The starting design was a 122-residue nanobody (VHH) modelled against a MarR family transcriptional regulator from Natronoarchaeaceae.

Target sequence: MQDDRIALGLDLLRSLEHDELSVADAVDRLETVSTHPAVTREILDTAEKRGIIERKDGIIRPKHSEFVSYESQVVQKDGEFECQRCGAGLSTGHFIKYDAGELGPFGSSCIRKVTGRD

Starting nanobody: QVQLQESGGGLVQAGGSLRLSCAASGTTISDYPLGWYRQAPGKEREFVATIGLRGGAHYADSVKGRFTISRDNAKNTVYLQMNSLKPEDTAVYYCAVDDLSRPSTSEGWRYWGQGTQVTVSS

Folding the sequences together gives this model.
């Protein structure tokens, strides 16, 4: 059972700053939590059931505004990393601290895509 | 209107290799998780491999290290490279496309191909 991955995926969805996004874009972000399609499906189904998102006509609408505070929830670490979203090599990794756990590392552009800040 | 067509099956000796292809039409696979499943005579259809949008691959224990799933979004095609084949791999192989815009309790959440026969002789 991947309950920790489910909880982390729900936290990601609660924090999205998008007004709306396609299901494909939502899956793109959720693949940073788990690349297993069954886990991604369970996250989306659970989020919809709990009112965290609405899913209609291939569009996801986040219903929560628990946005990530970059000052208090994002930790930067120097080292050798691969971006959790795109696989690029990083000398600085950004990690998001959610209630359910930590997500990352990300490069600076990918963390903005994951959170919907642009 | 979504159609999946597998190809590349056939008869092969144990230890041999085959590469299965699944061409999609009526949809663009780049937005979907993709998978391969198989069904031997008298058995239920079982999971073989799956690949996410960014290429994360997952395999059944029985095929790990021998099979490789890949996707070519430009060709709208998913592949299964099958090496070190065993008689136990004999089955009809199906590709699948998961529609994550639909909950798993609804109809049409997954599209299936017609299947291609793989027969591994001892």
């Amino acid at each position: 059972m991947q309950d920790d991955r489910i909880a982390l995926g729900l936290d990601l969805l609660r924090s999205l700053e998008h007004d709306e996004l396609s299901v494909a874009d939502a899956v793109d972000r959720l693949e940073t939590v788990s690349t297993h399609p069954a886990v991604t499906r369970e996250i989306l189904d659970t989020a919809e059931k709990r009112g965290i998102i609405e899913r209609k006509d291939g569009i996801i609408r986040p219903k929560h505004s628990e946005f990530v505070s970059y000052e208090s929830q994002v930790v930067q670490k120097d080292g050798e990393f691969e971006c959790q979203r795109c696989g690029a090599g990083l000398s600085t990794g950004h990690f998001i601290k959610y209630d359910a756990g930590e997500l990352g590392p990300f490069g600076s552009s990918c963390i903005r895509k994951v959170t919907g800040r642009d | 209107q979504v159609q999946l067509q597998e190809s590349g099956g056939g008869l092969v000796q144990a230890g041999g290799s085959l590469r299965l292809s699944c061409a999609a039409s009526g949809t663009t696979i780049s937005d979907y998780p993709l998978g391969w499943y198989r069904q031997a005579p008298g058995k239920e259809r079982e999971f073989v491999a799956t690949i996410g949008l960014r290429g994360g691959a997952h395999y059944a224990d029985s095929v790990k290290g021998r099979f490789t799933i890949s996707r070519d979004n430009a060709k709208n095609t998913v592949y299964l490279q099958m090496n070190s084949l065993k008689p136990e791999d004999t089955a009809v192989y199906y590709c699948a496309v998961d529609d994550l815009s639909r909950p798993s309790t609804s109809e049409g959440w997954r599209y299936w191909g017609q299947g291609t026969q793989v027969t591994v002789s001892s």

All structures and binding changes came from computational prediction, and none was measured experimentally. Residues were numbered sequentially along each chain, without an antibody numbering scheme.

The nanobody sat on a largely helical surface. In CDR1, D31 lay against target A24 and P33 against target P37. In CDR2, T50 also met P37, L53 covered target A24 and V27, R54 formed a salt bridge with target D28, and H58 reached the target's T35–H36 loop. CDR3 gathered around target R41, which paired with binder D98, touched L100, S104 and W109, and lay near the like charge of R110.

## Mutant 1: S101->P/W109->F

In CDR3, S101 had grazed target V23, R55 and G58, while W109 had rested on target R41. Relative to the starting design, the pair sharply lowered predicted affinity. No reliable pose emerged. Proline may have restricted the loop backbone, but neither substitution was tested alone.

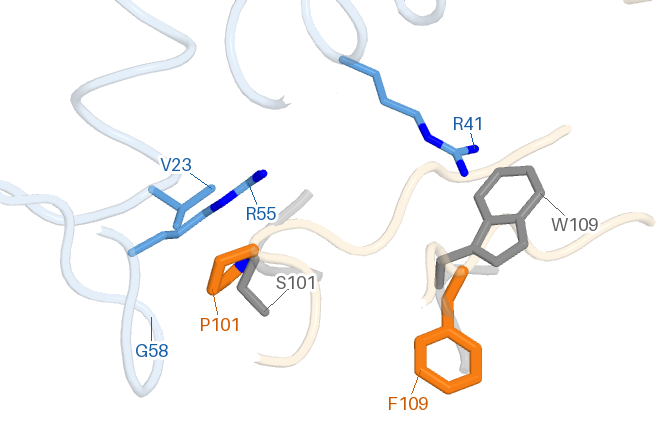
S101->P/W109->F with target V23, R41, R55 and G58, showing old side chains in gray, new ones in orange and target residues in blue. Each close-up shows one of several predicted models, with close polar atoms joined by dashes; the description keeps to bonds found in a majority of the models.

## Mutant 2: H58->N

H58 in CDR2 had lain against target T35 and H36, hydrogen bonding to both. Predicted binding was enhanced by asparagine, and this mutant became the parent sequence. N58 hydrogen bonded to both residues and to the T35 backbone, suggesting that a compact amide suited this polar loop. Elsewhere, binder L53 gained packing on target E31, and binder D99 and R102 gained backbone hydrogen bonds to target R41, although D98 lost its salt bridge.

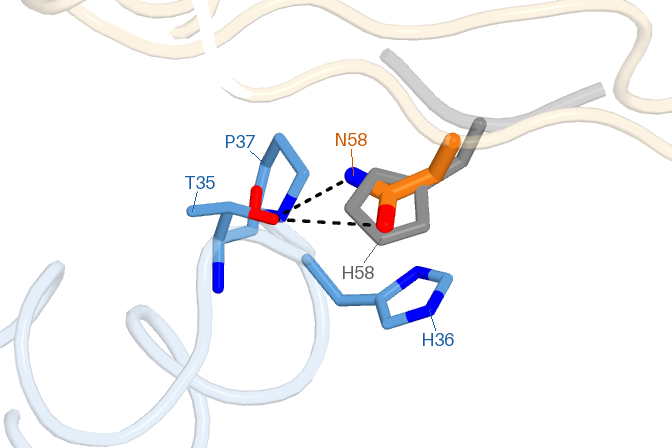
H58->N with target T35, H36 and P37.

## Mutant 3: L53->V/D99->G

L53 in CDR2 had covered target A24, V27 and E31, and the backbone of D99 in CDR3 had bonded to target R41. Modelled binding deteriorated greatly versus the parent sequence. The nanobody could not be placed with confidence. Valine's shorter reach or glycine's flexibility could have been responsible.

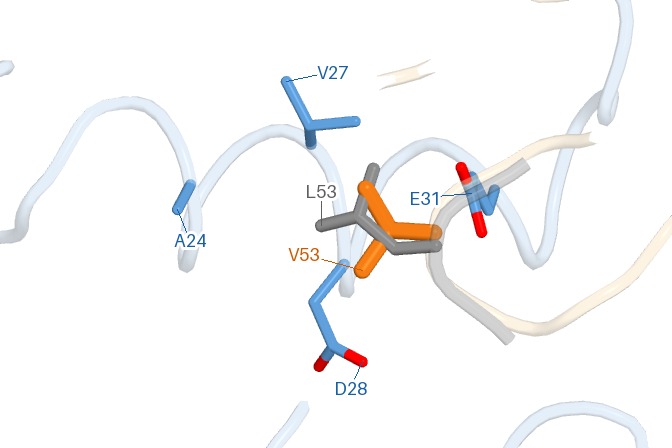
L53->V, overlaid on the parent pose, with target A24, V27, D28 and E31.

## Mutant 4: L100->I

L100 in CDR3 had nestled against target V27, T40 and R41, its backbone bonded to target R55. When isoleucine replaced it, predicted binding fell steeply, and no dependable pose remained. Because the two residues share size and hydrophobicity, the site probably depended on shape and disfavored branching next to the backbone.

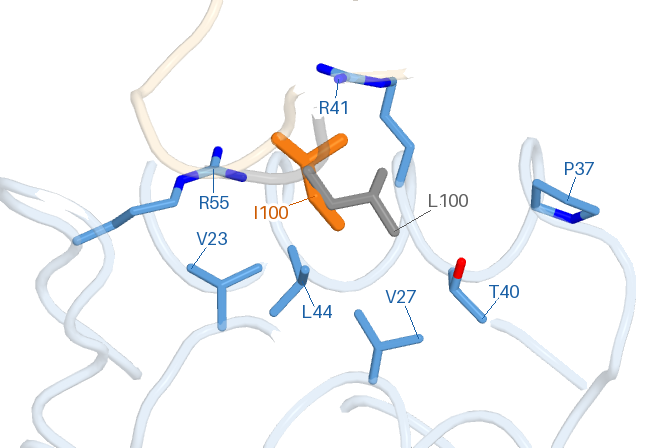
L100->I with target V23, V27, P37, T40, R41, L44 and R55.

## Mutant 5: R54->E/W109->I

R54 in CDR2 had paired with target D28 while lying near the positive R85, and W109 in CDR3 had contacted target R41. In the prediction, the change seemed to hurt considerably. The complex had no well-defined arrangement. Glutamate might have suited R85 but would have faced repulsion from D28, and the contribution of isoleucine could not be separated.

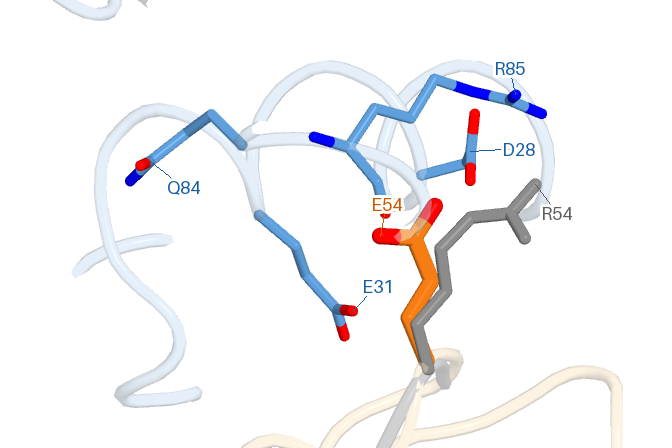
R54->E, overlaid on the parent pose, with target D28, E31, Q84 and R85.

## Mutant 6: P103->K

P103 in CDR3 had only brushed target R41, D45 and R55. Much weaker binding was computed for lysine. K103 made marginal contact with D45 and R55, and the pose shifted, removing L53 packing on target E31 and the W109 backbone bond to R41. Proline may therefore have mattered mainly by shaping the loop.

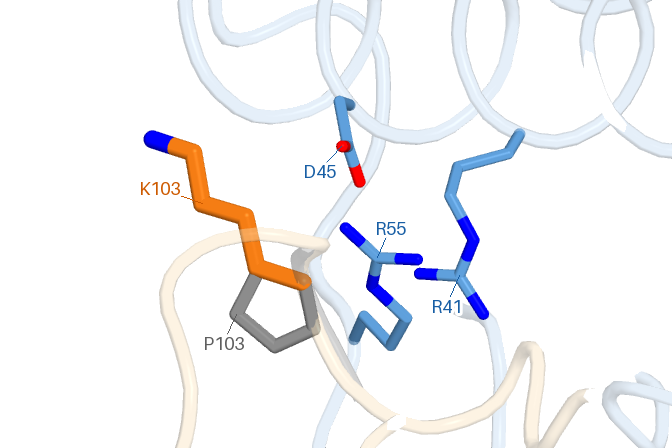
P103->K with target R41, D45 and R55.

## Mutant 7: R54->W

Binder R54, the salt-bridge partner of target D28, was next replaced alone. Against the parent sequence, tryptophan greatly lowered predicted affinity. W54 lay against target D28 and R85 and hydrogen bonded to D28, while binder W109 lost its backbone bond to target R41. The charge pair was apparently worth more than relief from repulsion by R85.

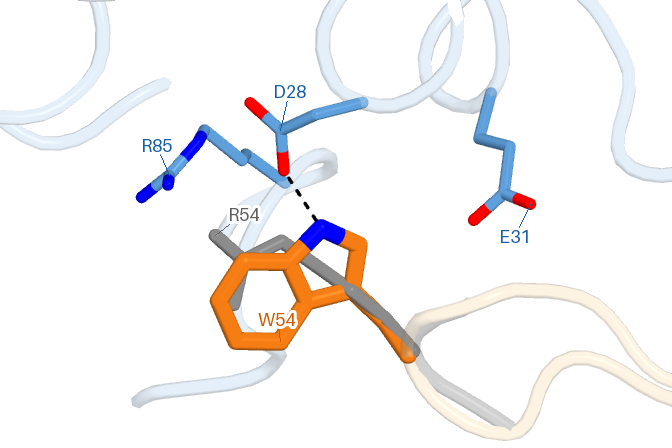
R54->W with target D28, E31 and R85.

## Mutant 8: D98->E/R102->Y

In CDR3, D98 had scarcely reached target P37 and R41, and R102 had bonded to R41 through its backbone. Predicted binding was enhanced, and both substitutions entered the parent sequence. E98 leaned on P37 and formed a salt bridge with R41, while Y102 kept the backbone bond. Binder L53 gained contact with target D28, and R54 lost its backbone bond to target E31. Glutamate's extra methylene plausibly supplied the reach, though removing a positive charge at 102 may also have helped.

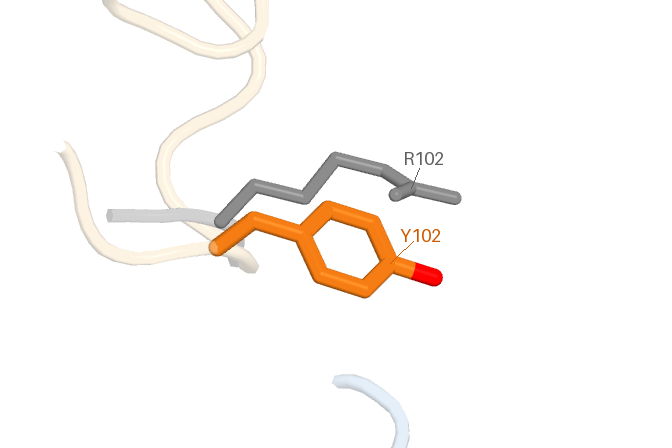
R102->Y, with no target residue near enough to be drawn.

## Mutant 9: L53->F/P103->R

L53 in CDR2 had rested on target V27, D28 and E31, and P103 in CDR3 had skimmed target D45 and R55. Modelled binding deteriorated severely, and no trustworthy pose was obtained. Phenylalanine may have crowded the target helix, but replacing the proline alone had already been costly in mutant 6.

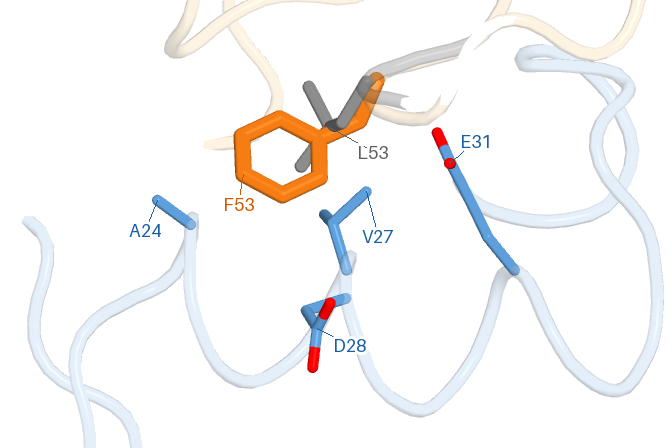
L53->F with target A24, V27, D28 and E31.

## Mutant 10: N58->Y

N58 in CDR2 had hydrogen bonded to target T35 and H36. With tyrosine in its place, predicted binding went down. Y58 bonded much as the original histidine had and also touched target P37, but lacked the bond to the T35 backbone. Binder L53 and E98 lost some packing as R54 gained contact with target E31, suggesting that the larger ring altered how the nanobody sat.

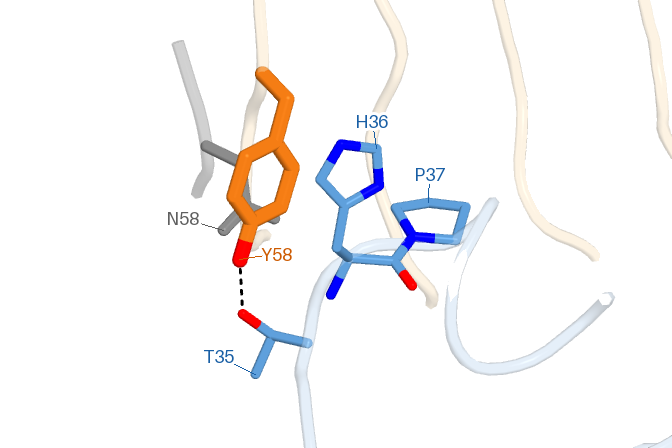
N58->Y with target T35, H36 and P37.

## Mutant 11: N58->S/E98->D

Binder N58 had engaged target T35 and H36, and binder E98 had engaged target P37 and R41. Shortening both seemed to hurt predicted binding badly. S58 retained only a hydrogen bond to T35, while D98 lost the salt bridge and hardly met either partner. Both side chains probably fell short, although their shares of the loss were unresolved.

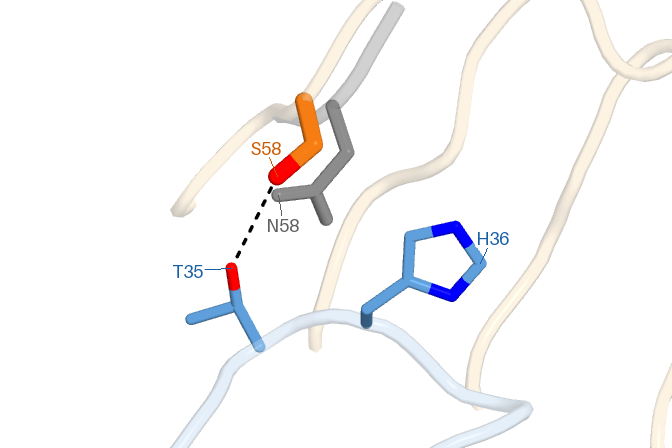
N58->S with target T35 and H36.

## Mutant 12: D31->E/S101->I

D31 in CDR1 had touched target A24, and S101 in CDR3 had lain at the edge of target V23, R55 and G58. Weaker binding was computed for this mutant. The new glutamate kept the A24 contact and I101 settled against V23 and G58, but binder E98 lost its salt bridge with target R41. The added hydrophobic contact apparently did not compensate.

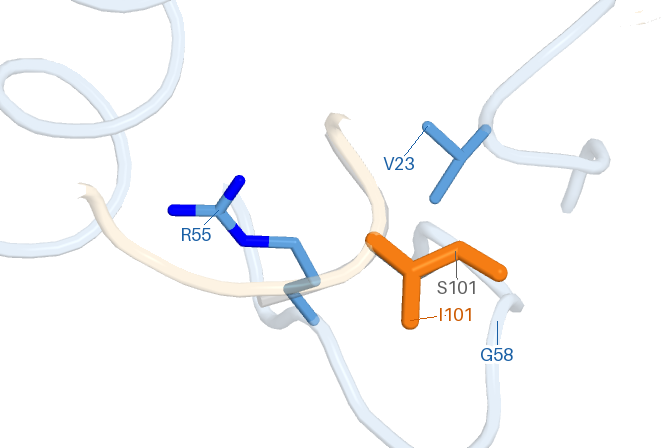
S101->I with target V23, R55 and G58.

## Mutant 13: G52->F/S104->P

G52 in CDR2 had made slight contact with target E31, while S104 in CDR3 had touched target R41 and bonded through its backbone to target D45. The substitutions lowered predicted affinity far below that of the parent sequence. F52 spread over target V27, E31, T35, H36, P37 and T40, but binder P33 lost contact with P37. P104, lacking a backbone NH, made no bond to D45. Either crowding or that missing bond could have outweighed the new packing.

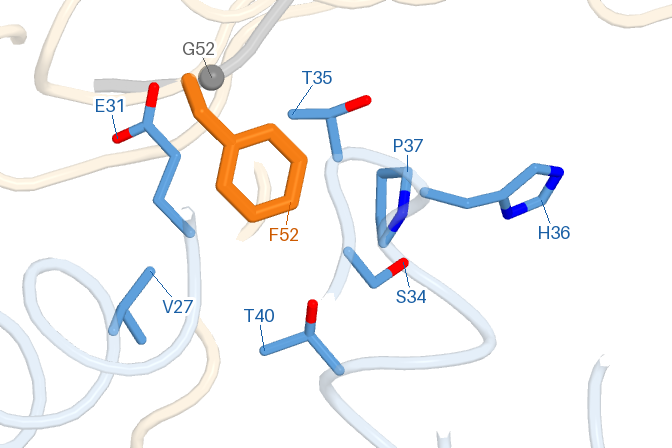
G52->F with target V27, E31, S34, T35, H36, P37 and T40.

## Mutant 14: E98->Q/D99->K

In CDR3, E98 had touched target P37 and paired with target R41, which D99 only grazed. Predicted binding was greatly diminished, with no reliable placement of the nanobody. Removing two negative charges and adding a positive one probably made the loop a poor partner for R41.

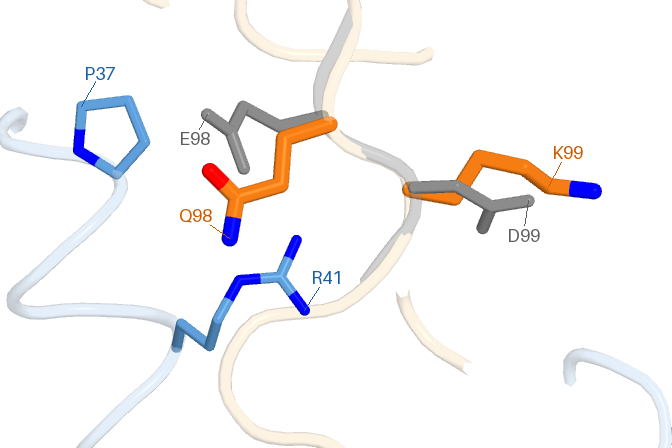
E98->Q/D99->K, overlaid on the parent pose, with target P37 and R41.

## Mutant 15: T105->N/W109->E

In CDR3, T105 had made no consistent target contact, and W109 had bonded to target R41 through its backbone. Modelled binding improved, and both substitutions were carried into the parent sequence. N105 likewise had no regular partner, whereas E109 kept the bond and lay against R41. Extra negative charge near that arginine may have helped, although no new salt bridge appeared and an indirect effect of N105 remained possible.

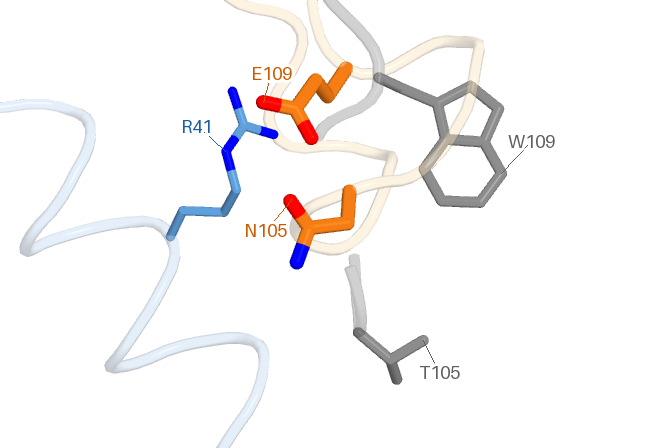
T105->N/W109->E with target R41.

## Mutant 16: S101->T/S104->F

In CDR3, S101 had brushed target V23, R55 and G58, and S104 had bonded to target D45 through both backbone and side chain. When both were replaced, predicted binding dropped sharply. T101 remained peripheral, while F104 exchanged the D45 bonds for contact with target R41, and binder Y102 lost its backbone bond to R41. Loss of serine 104 was the likelier cause, though it was not isolated.

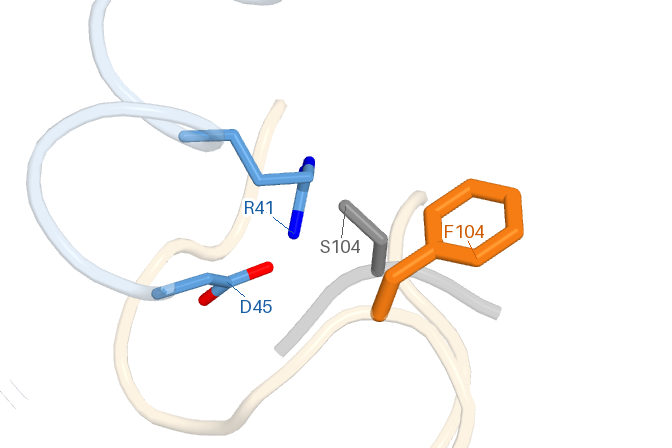
S104->F with target R41 and D45.

## Mutant 17: L53->M/P103->N

L53 in CDR2 had covered target V27, D28 and E31, and P103 in CDR3 had lightly touched target R41, D45 and R55. The change seemed to hurt predicted binding. M53 traded D28 for target A24, and N103 made only glancing contacts. Binder L100 lost contact with target L44 and Y102 its bond to R41, consistent with CDR3 rearranging without its proline, although methionine may have contributed.

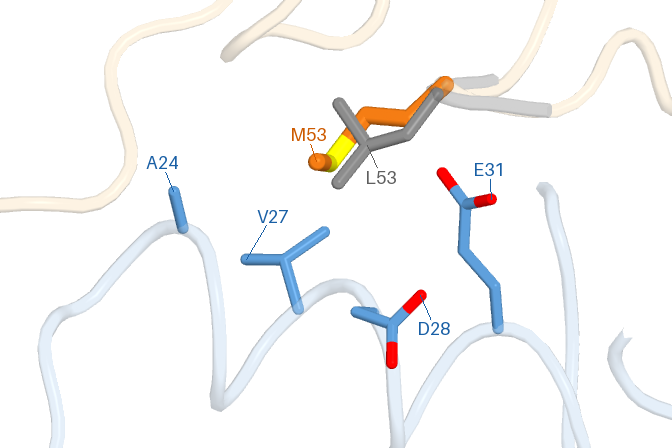
L53->M with target A24, V27, D28 and E31.

## Final design and target preferences

The best design was mutant 15, which carried H58->N/D98->E/R102->Y/T105->N/W109->E. It was predicted to bind far better than the starting design, with a confidently modelled interface.

Final nanobody: QVQLQESGGGLVQAGGSLRLSCAASGTTISDYPLGWYRQAPGKEREFVATIGLRGGANYADSVKGRFTISRDNAKNTVYLQMNSLKPEDTAVYYCAVEDLSYPSNSEGERYWGQGTQVTVSS

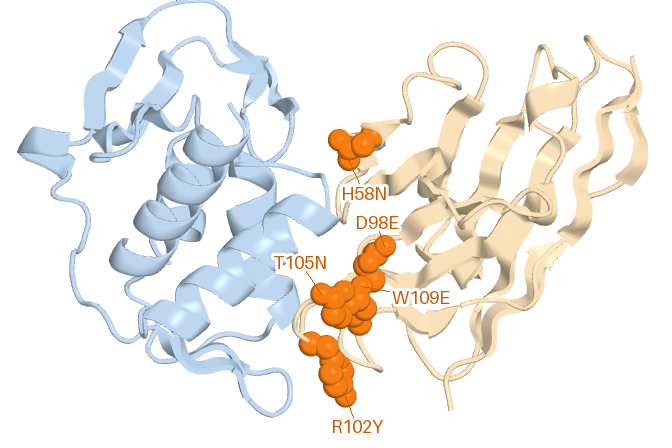
The final complex, with the target in pale blue, the binder in pale orange and side chains differing from the start as orange spheres.

In CDR2, the predictions favored leucine at 53 against target V27, D28 and E31, arginine at 54 opposite target D28, and asparagine at 58 along target T35 and H36. In CDR3, they favored leucine at 100 against target V27, T40, R41 and L44, and a small hydrogen-bonding serine at 104 beside target D45. Target R41 was the focus of this loop, best served by an acid long enough to reach it from binder position 98 and by backbone hydrogen bonds from positions 99, 102 and 109. Proline at binder position 103 appeared worth keeping despite its sparse contacts.

The predictions disfavored isoleucine at binder position 100, tryptophan at 54 and a ring at 58. Paired substitutions also argued, less directly, against replacing leucine 53, adding bulk at 52 or 104, and removing the acids at 98 and 99. Additional hydrophobic contact did not improve predicted binding when it came with the loss of polar bonds to target D28, T35, R41 or D45.